# Designing a minibinder against a Rudiviridae Holliday junction resolvase

The target is a Holliday junction resolvase from Rudiviridae, an enzyme that cuts four-way DNA junctions.

Target sequence: MKNFRASGKYYEYKALDFLKQNGFFALRIPVSGTGKQPLPDIIAVRENTIYPIEVKSTSKNRIVIDDFQINKLFEFCKILSFCNCKPAILVFFKKYKNVILQEVYRNERTEIYFKK

The site combines a helical face near the target's N-terminus with a neighbouring β-strand. An 83-residue minibinder lays helices against the first and pairs its own strand with the second.

Starting binder: NLNLIEEYDDDDDDDELIAEVISELMEEEGMSEDDAAQALVYAAAAAKGKAKGLSYKEKIKLLKKYAKKAYKLMKKGIDPLKQ

The predicted pose of the binder on its target:
């Protein structure tokens, strides 16, 4: 349990570095654990678009993001109605040493695969 | 349409190793968990290719060395990867 929290923070900071290297301005939002507000792990901006991002890591070649976590990203975008806001997921596929940043188009349970 | 796929080549994929280095940085250097995690990201990048063949304990020692260096730069507002 404690090990997952520390490694989770590591991957969130690693995601920030990846995003900055790819031309995003990005900030991490610390999760309090007591808030009910739809706050993503990261907010990133590029080319007049705001991306609320959930960060995941897995040793498998696929990951499932449940509808609750996806809904948080869509709810966040509702707050920013004046902006072009696009939910996204960032996944570290650790076994394959690959990171994928992918836009989410539907507010539902989502699977992301690494095909290699 | 956002779809980015990139390979990363760091010696940082072991969650147990990551957590142990973070714990030791917090305990020995007084870093917050956030600072230790961030410093370790820079340390893993700096250690690229230098951890090859090292034992688990030797990897910890190497990563802590680079994390301490990165932390000093972070406190000055300097990006450790641009040094």

All structures and binding changes here come from computer prediction, and none is measured. Each variant is made from the running best and compared with it. Replacements always refer to the binder.

1. A37E replaces a small residue in the binder's second helix that rests against target K9 and Y13. With A37E, the binder is predicted to grip the target far worse. No reliable bound structure emerges; glutamate is probably too large for this spot.

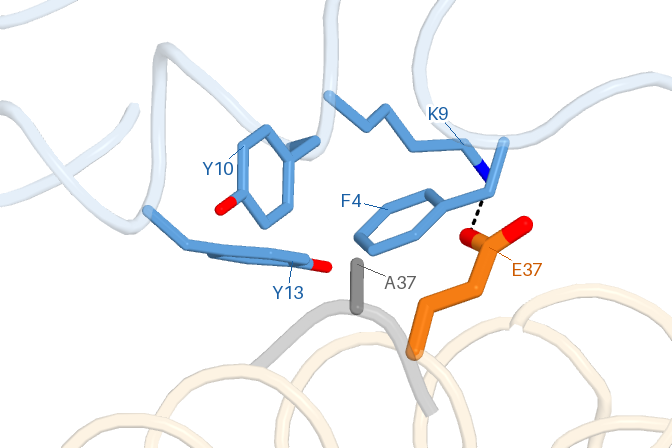
A37E near target K9, Y10 and Y13, with the old side chain gray, the new one orange and target residues blue. Only one of the repeated predictions is pictured each time, with dashes for its possible hydrogen bonds; some don't hold up in repeat predictions, and the text doesn't count them.

2. E33K reverses a charge in the same helix that forms salt bridges with target R5 and K9. If it were made, binding would probably be severely compromised. The complex cannot be modelled with confidence, plausibly because lysine repels those positive neighbours.

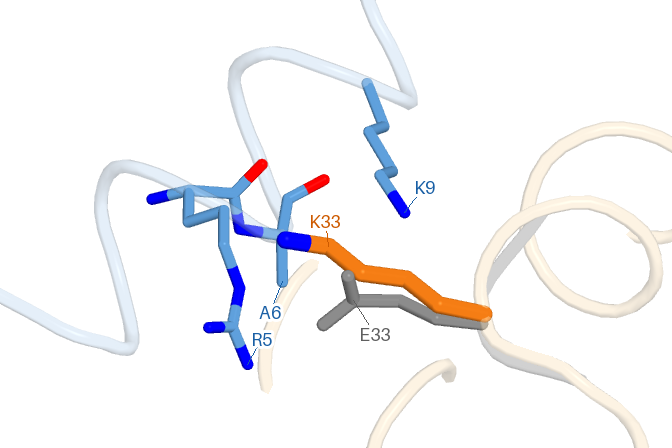
E33K, laid onto the earlier design's pose, near target R5, A6 and K9.

3. E33D shortens that same partner of target R5 and K9. Once it is adopted, the binder is expected to bind much as before. Aspartate bridges only K9, suggesting that the link to R5 is dispensable.

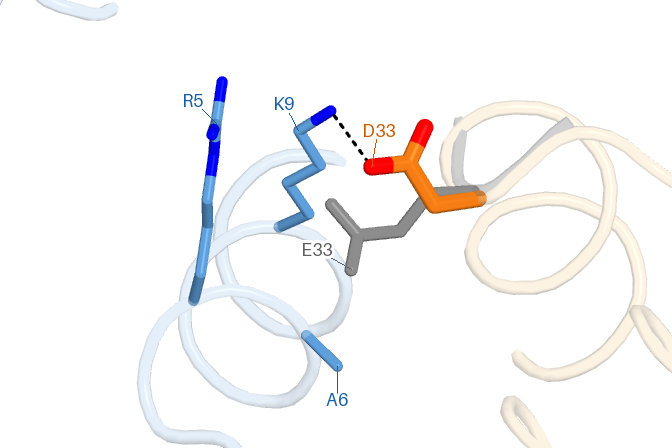
E33D near target R5, A6 and K9.

4. D10N/I18V alters a loop aspartate paired with target K14 and a first-helix isoleucine lying against target S7, Y10 and Y11. Here is the call: predicted binding is down. Asparagine forfeits the salt bridge and valine no longer reaches Y11. Either loss could be responsible.

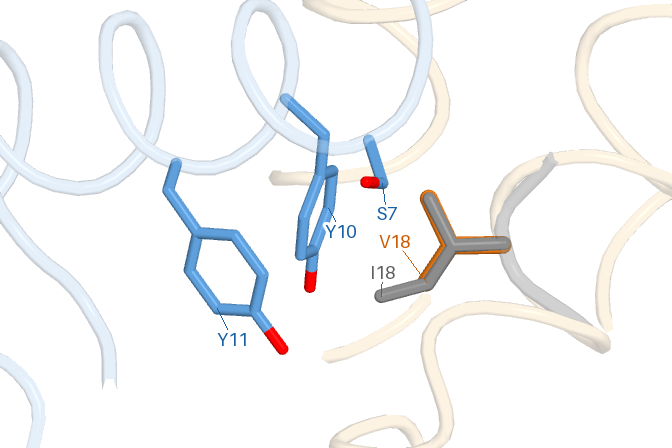
I18V near target S7, Y10 and Y11.

5. D34A removes a second-helix carboxylate that bridges target K9 and R28 and leans on Y13. Introduce it and what you get is a steep decline in computed binding. Alanine keeps only the Y13 contact, so the charge pairing appears central to the interface.

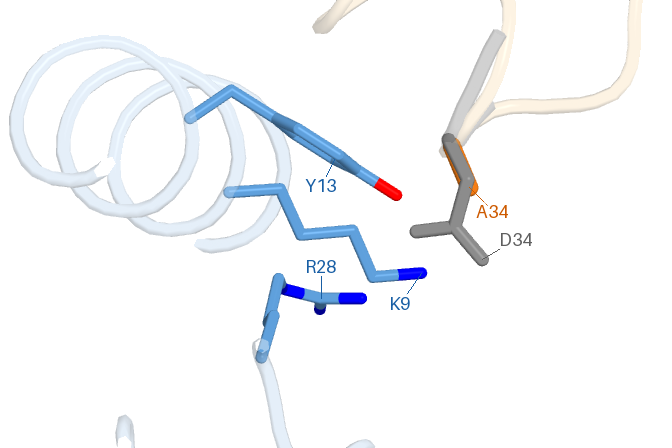
D34A near target K9, Y13 and R28.

6. I18E/D34Q adds a charge against target S7, Y10 and Y11 and neutralizes the partner of target K9 and R28. If this pair is engineered in, the target is expected to find the binder a much looser partner. No dependable pose results. Losing the charge at 34 might suffice, though glutamate may also sit poorly against the tyrosines.

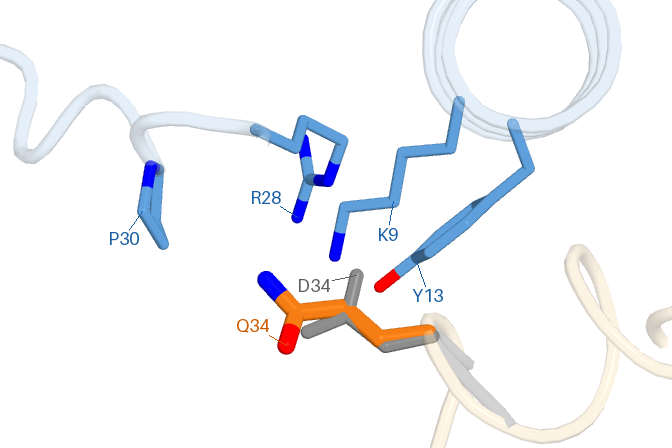
D34Q, laid onto the earlier design's pose, near target K9, Y13 and R28.

7. I5S changes a residue in the binder's strand that touches target I100. With I5S, the modelled grip is about the same. Serine hydrogen-bonds to target N98 instead, which may offset the lost hydrophobic contact.

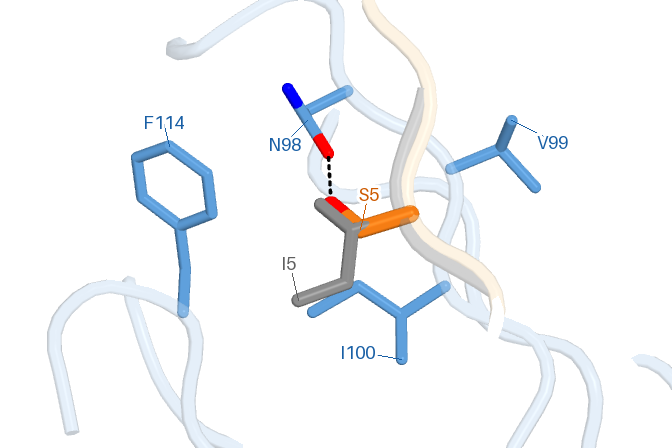
I5S near target N98 and I100.

8. L2I/D34N changes a strand leucine nestled against target F24, Y51 and L101, along with the aspartate bridging target K9 and R28. If both replacements were made, binding would probably be badly compromised. Isoleucine keeps those neighbours but loses the backbone hydrogen bonds to target E103, while asparagine trades the salt bridges for hydrogen bonds. D34A makes the missing charge a likely cause, but L2I may contribute.

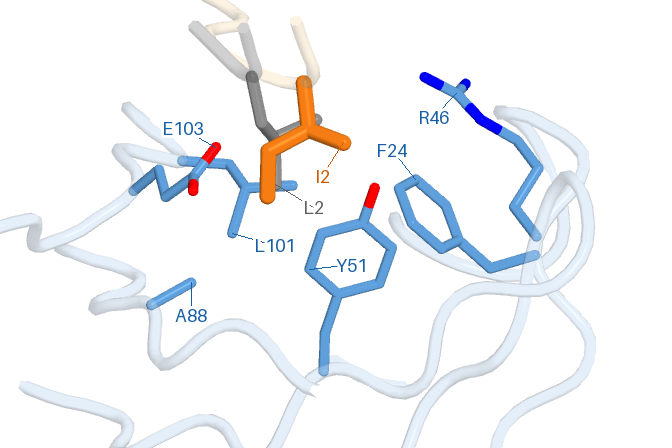
L2I near target F24, Y51, L101 and E103.

9. N1L/E6D replaces the binder's first residue, hydrogen-bonded to target Y105, and a strand glutamate contacting target F18, N22 and V99. Once it is adopted, the binder is predicted to bind about as before. Leucine's backbone bonds to target E103 and Y105, and aspartate loses the N22 bond but stays paired with V99. Backbone contacts may matter most here.

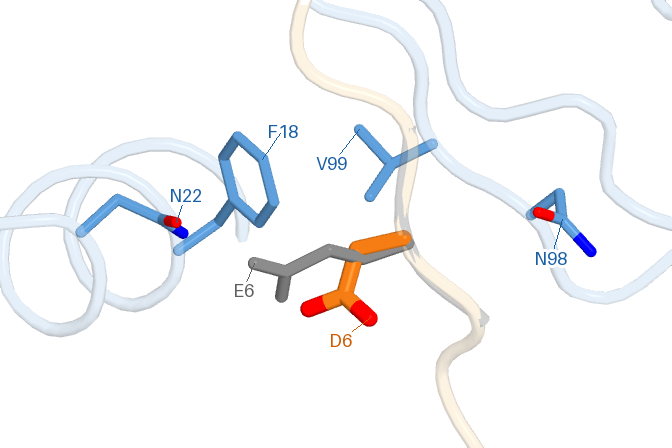
E6D near target F18, N22 and V99.

10. Y8G strips away a loop tyrosine lying among target K14, F92, K97, N98 and V99. The computed call for Y8G: binding is flat. Glycine retains only the backbone pairing with K97, and the salt bridge from binder D10 to K14 also disappears. The contacts do not explain why so much loss is tolerated.

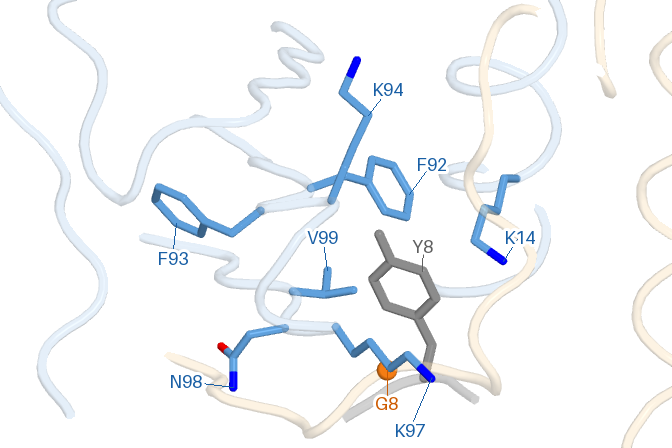
Y8G near target K14, F92, K97 and V99.

11. L4M/E6A changes the strand leucine against target F18, N22 and L101 and the glutamate hydrogen-bonded to N22. Introduce the pair and you get no real shift in predicted binding. Methionine exchanges F18 for target F24, and alanine gives up the N22 bond. Both keep their backbone pairing, which probably holds the strand in place.

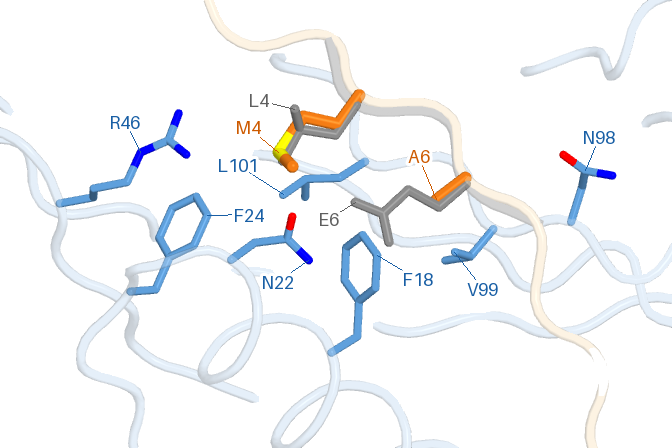
L4M/E6A near target F18, N22, F24, V99 and L101.

12. A37G deletes the methyl group resting on target K9 and Y13. If it is engineered in, the target will likely find the binder a far looser partner. Glycine only grazes target Y10 and Y13, binder D34 loses its packing against Y13, and the helix may become less stable. Together with A37E, this suggests a space that fits alanine closely.

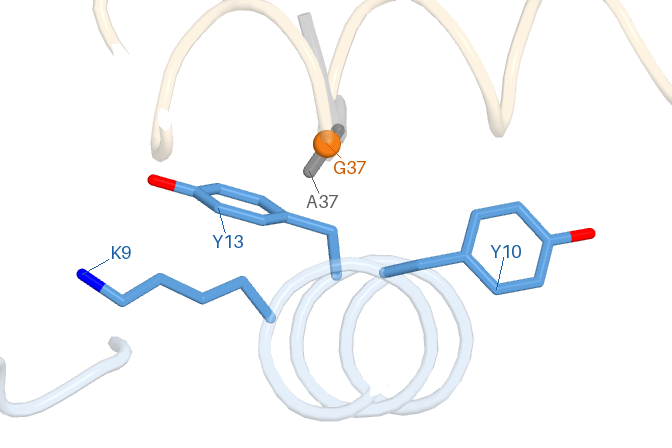
A37G near target K9, Y10 and Y13.

13. A19D/A45K replaces a first-helix alanine touching target N3 and a second-helix alanine with no lasting target contact. With this pair, the binder is predicted to grip better, and the variant becomes the running best. Aspartate forms a salt bridge with target R5 and hydrogen-bonds to the backbone of A6 and S7, while lysine pairs with target D17. Each complements a target charge, so either or both could supply the gain.

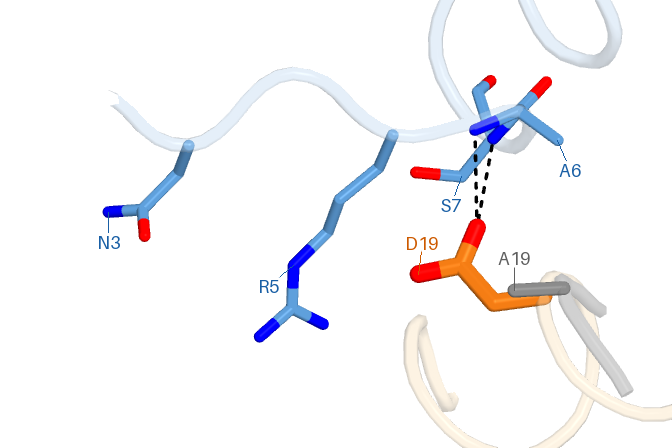
A19D near target N3, R5, A6 and S7.

14. L81N changes a loop leucine near the binder's C-terminus that only brushes target D17. If it were made, binding would probably be improved, so it joins A19D/A45K in the running best. Asparagine hydrogen-bonds to D17, and its amide likely suits that carboxylate better than a hydrocarbon does.

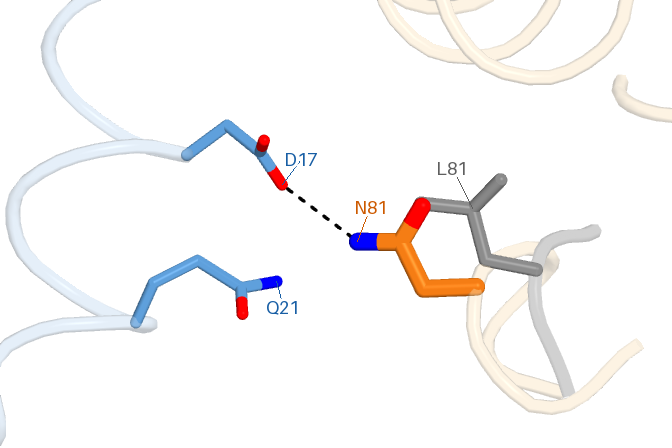
L81N near target D17 and Q21.

15. N3F enlarges a strand residue in faint contact with target I100, L101 and Q102. Once it is adopted, the binder is expected to bind much as it did. The ring settles against I100 and Q102, but extra packing here apparently adds little.

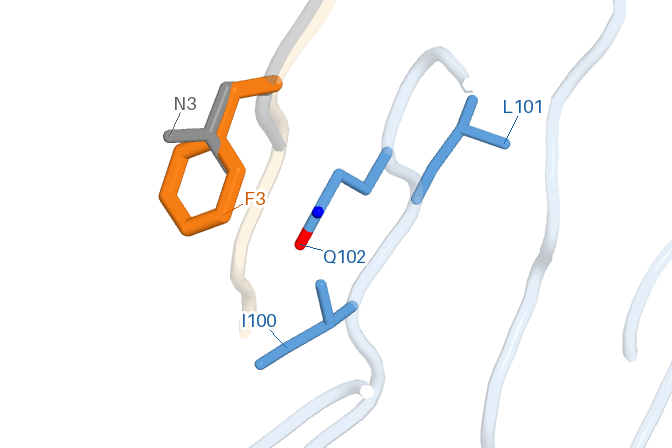
N3F near target I100, L101 and Q102.

16. I18M/Q38N changes the isoleucine against target S7, Y10 and Y11 and a second-helix glutamine against target Y13. The call this time: modelled binding is down. Methionine touches only Y10, while asparagine still meets Y13. Reduced packing at 18 would echo the I18V variant, but neither replacement is tested alone.

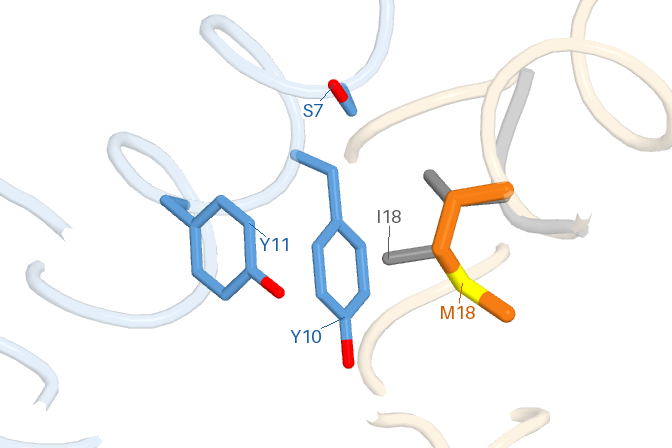
I18M near target S7, Y10 and Y11.

17. Q38M/K45L replaces that glutamine on target Y13 and the lysine paired with target D17. Introduce both and the result is a large decline in predicted binding. Methionine keeps the Y13 contact, but leucine loses the salt bridge, and binder A37 and V41 lose contact with target Y10 and D17, respectively. A hydrophobic group beside D17 may be unfavorable, although Q38M could share the cost.

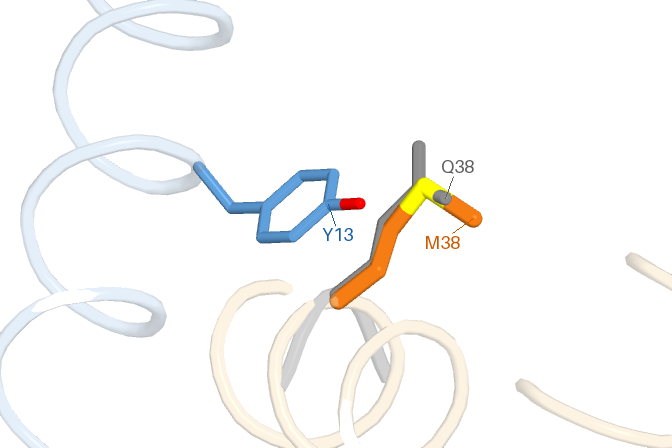
Q38M near target Y13.

18. D19A/K45A restores the original alanines in place of the partners of target R5 and D17. If it is engineered in, the target is predicted to find the binder a looser partner. Both salt bridges vanish, as do the bonds to the backbone of target A6 and S7. This supports the pair's value even with binder N81 present, without separating their contributions.

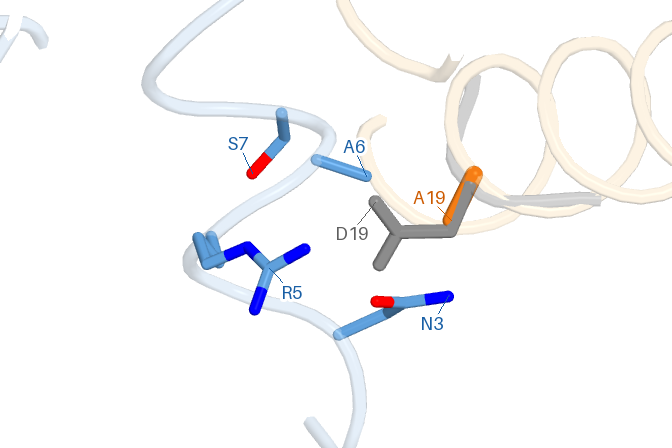
D19A near target N3, R5, A6 and S7.

19. L4I/E33Q changes the strand leucine against target F18, N22, F24 and L101 and the glutamate now bridging only target K9. With this pair, the computed grip is about the same. Isoleucine preserves leucine's contacts, and glutamine hydrogen-bonds to K9, suggesting that position 33 can do without a negative charge.

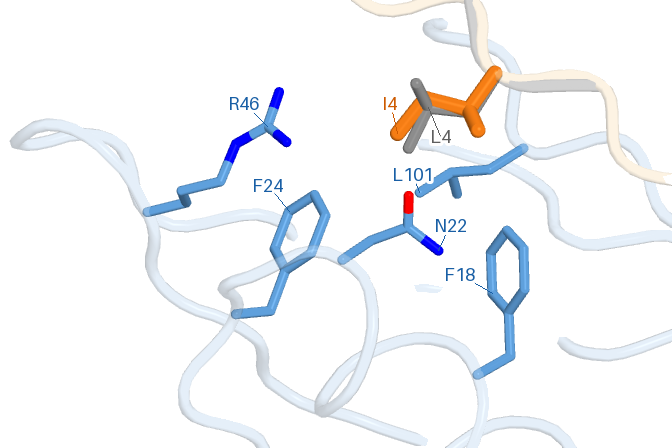
L4I near target F18, N22, F24 and L101.

The best design overall is variant 14, carrying A19D/A45K/L81N. It has a confidently modelled interface and is predicted to bind far better than the starting binder.

Final binder: NLNLIEEYDDDDDDDELIDEVISELMEEEGMSEDDAAQALVYAAKAAKGKAKGLSYKEKIKLLKKYAKKAYKLMKKGIDPNKQ

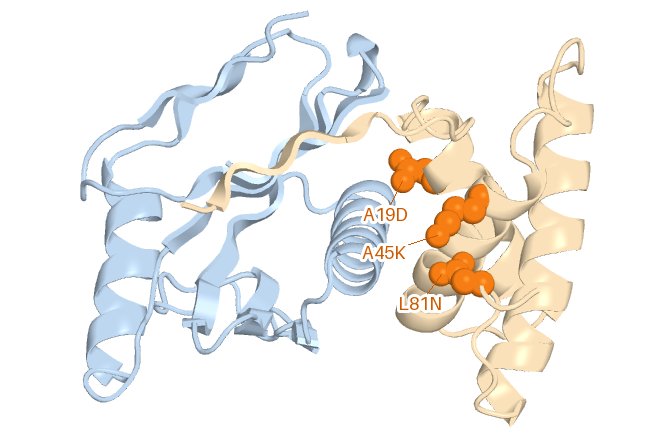
The final complex, with the target pale blue, the binder pale orange and side chains that differ from the start as orange spheres.

For this target, the predictions favor a close fit and matched charges along the helical face. The binder's strongest preferences are aspartate at 34, facing target K9 and R28, and alanine at 37, against target Y13. Binder D19 and K45 help as a pair by meeting target R5 and D17, and asparagine at 81 gives D17 a hydrogen-bond partner. Isoleucine at 18 looks worth keeping against target Y10 and Y11, though that evidence comes only from combined replacements.

The binder's strand and the loop after it are more forgiving. Positions 3 to 6 and 8 accept the varied side chains tried, with backbone pairing to the target preserved. The predictions argue against neutralizing position 34, putting glycine or glutamate at 37, and placing a positive charge at 33, where acidic and neutral polar residues are tolerated. More tentatively, they discourage hydrophobic replacements beside target D17.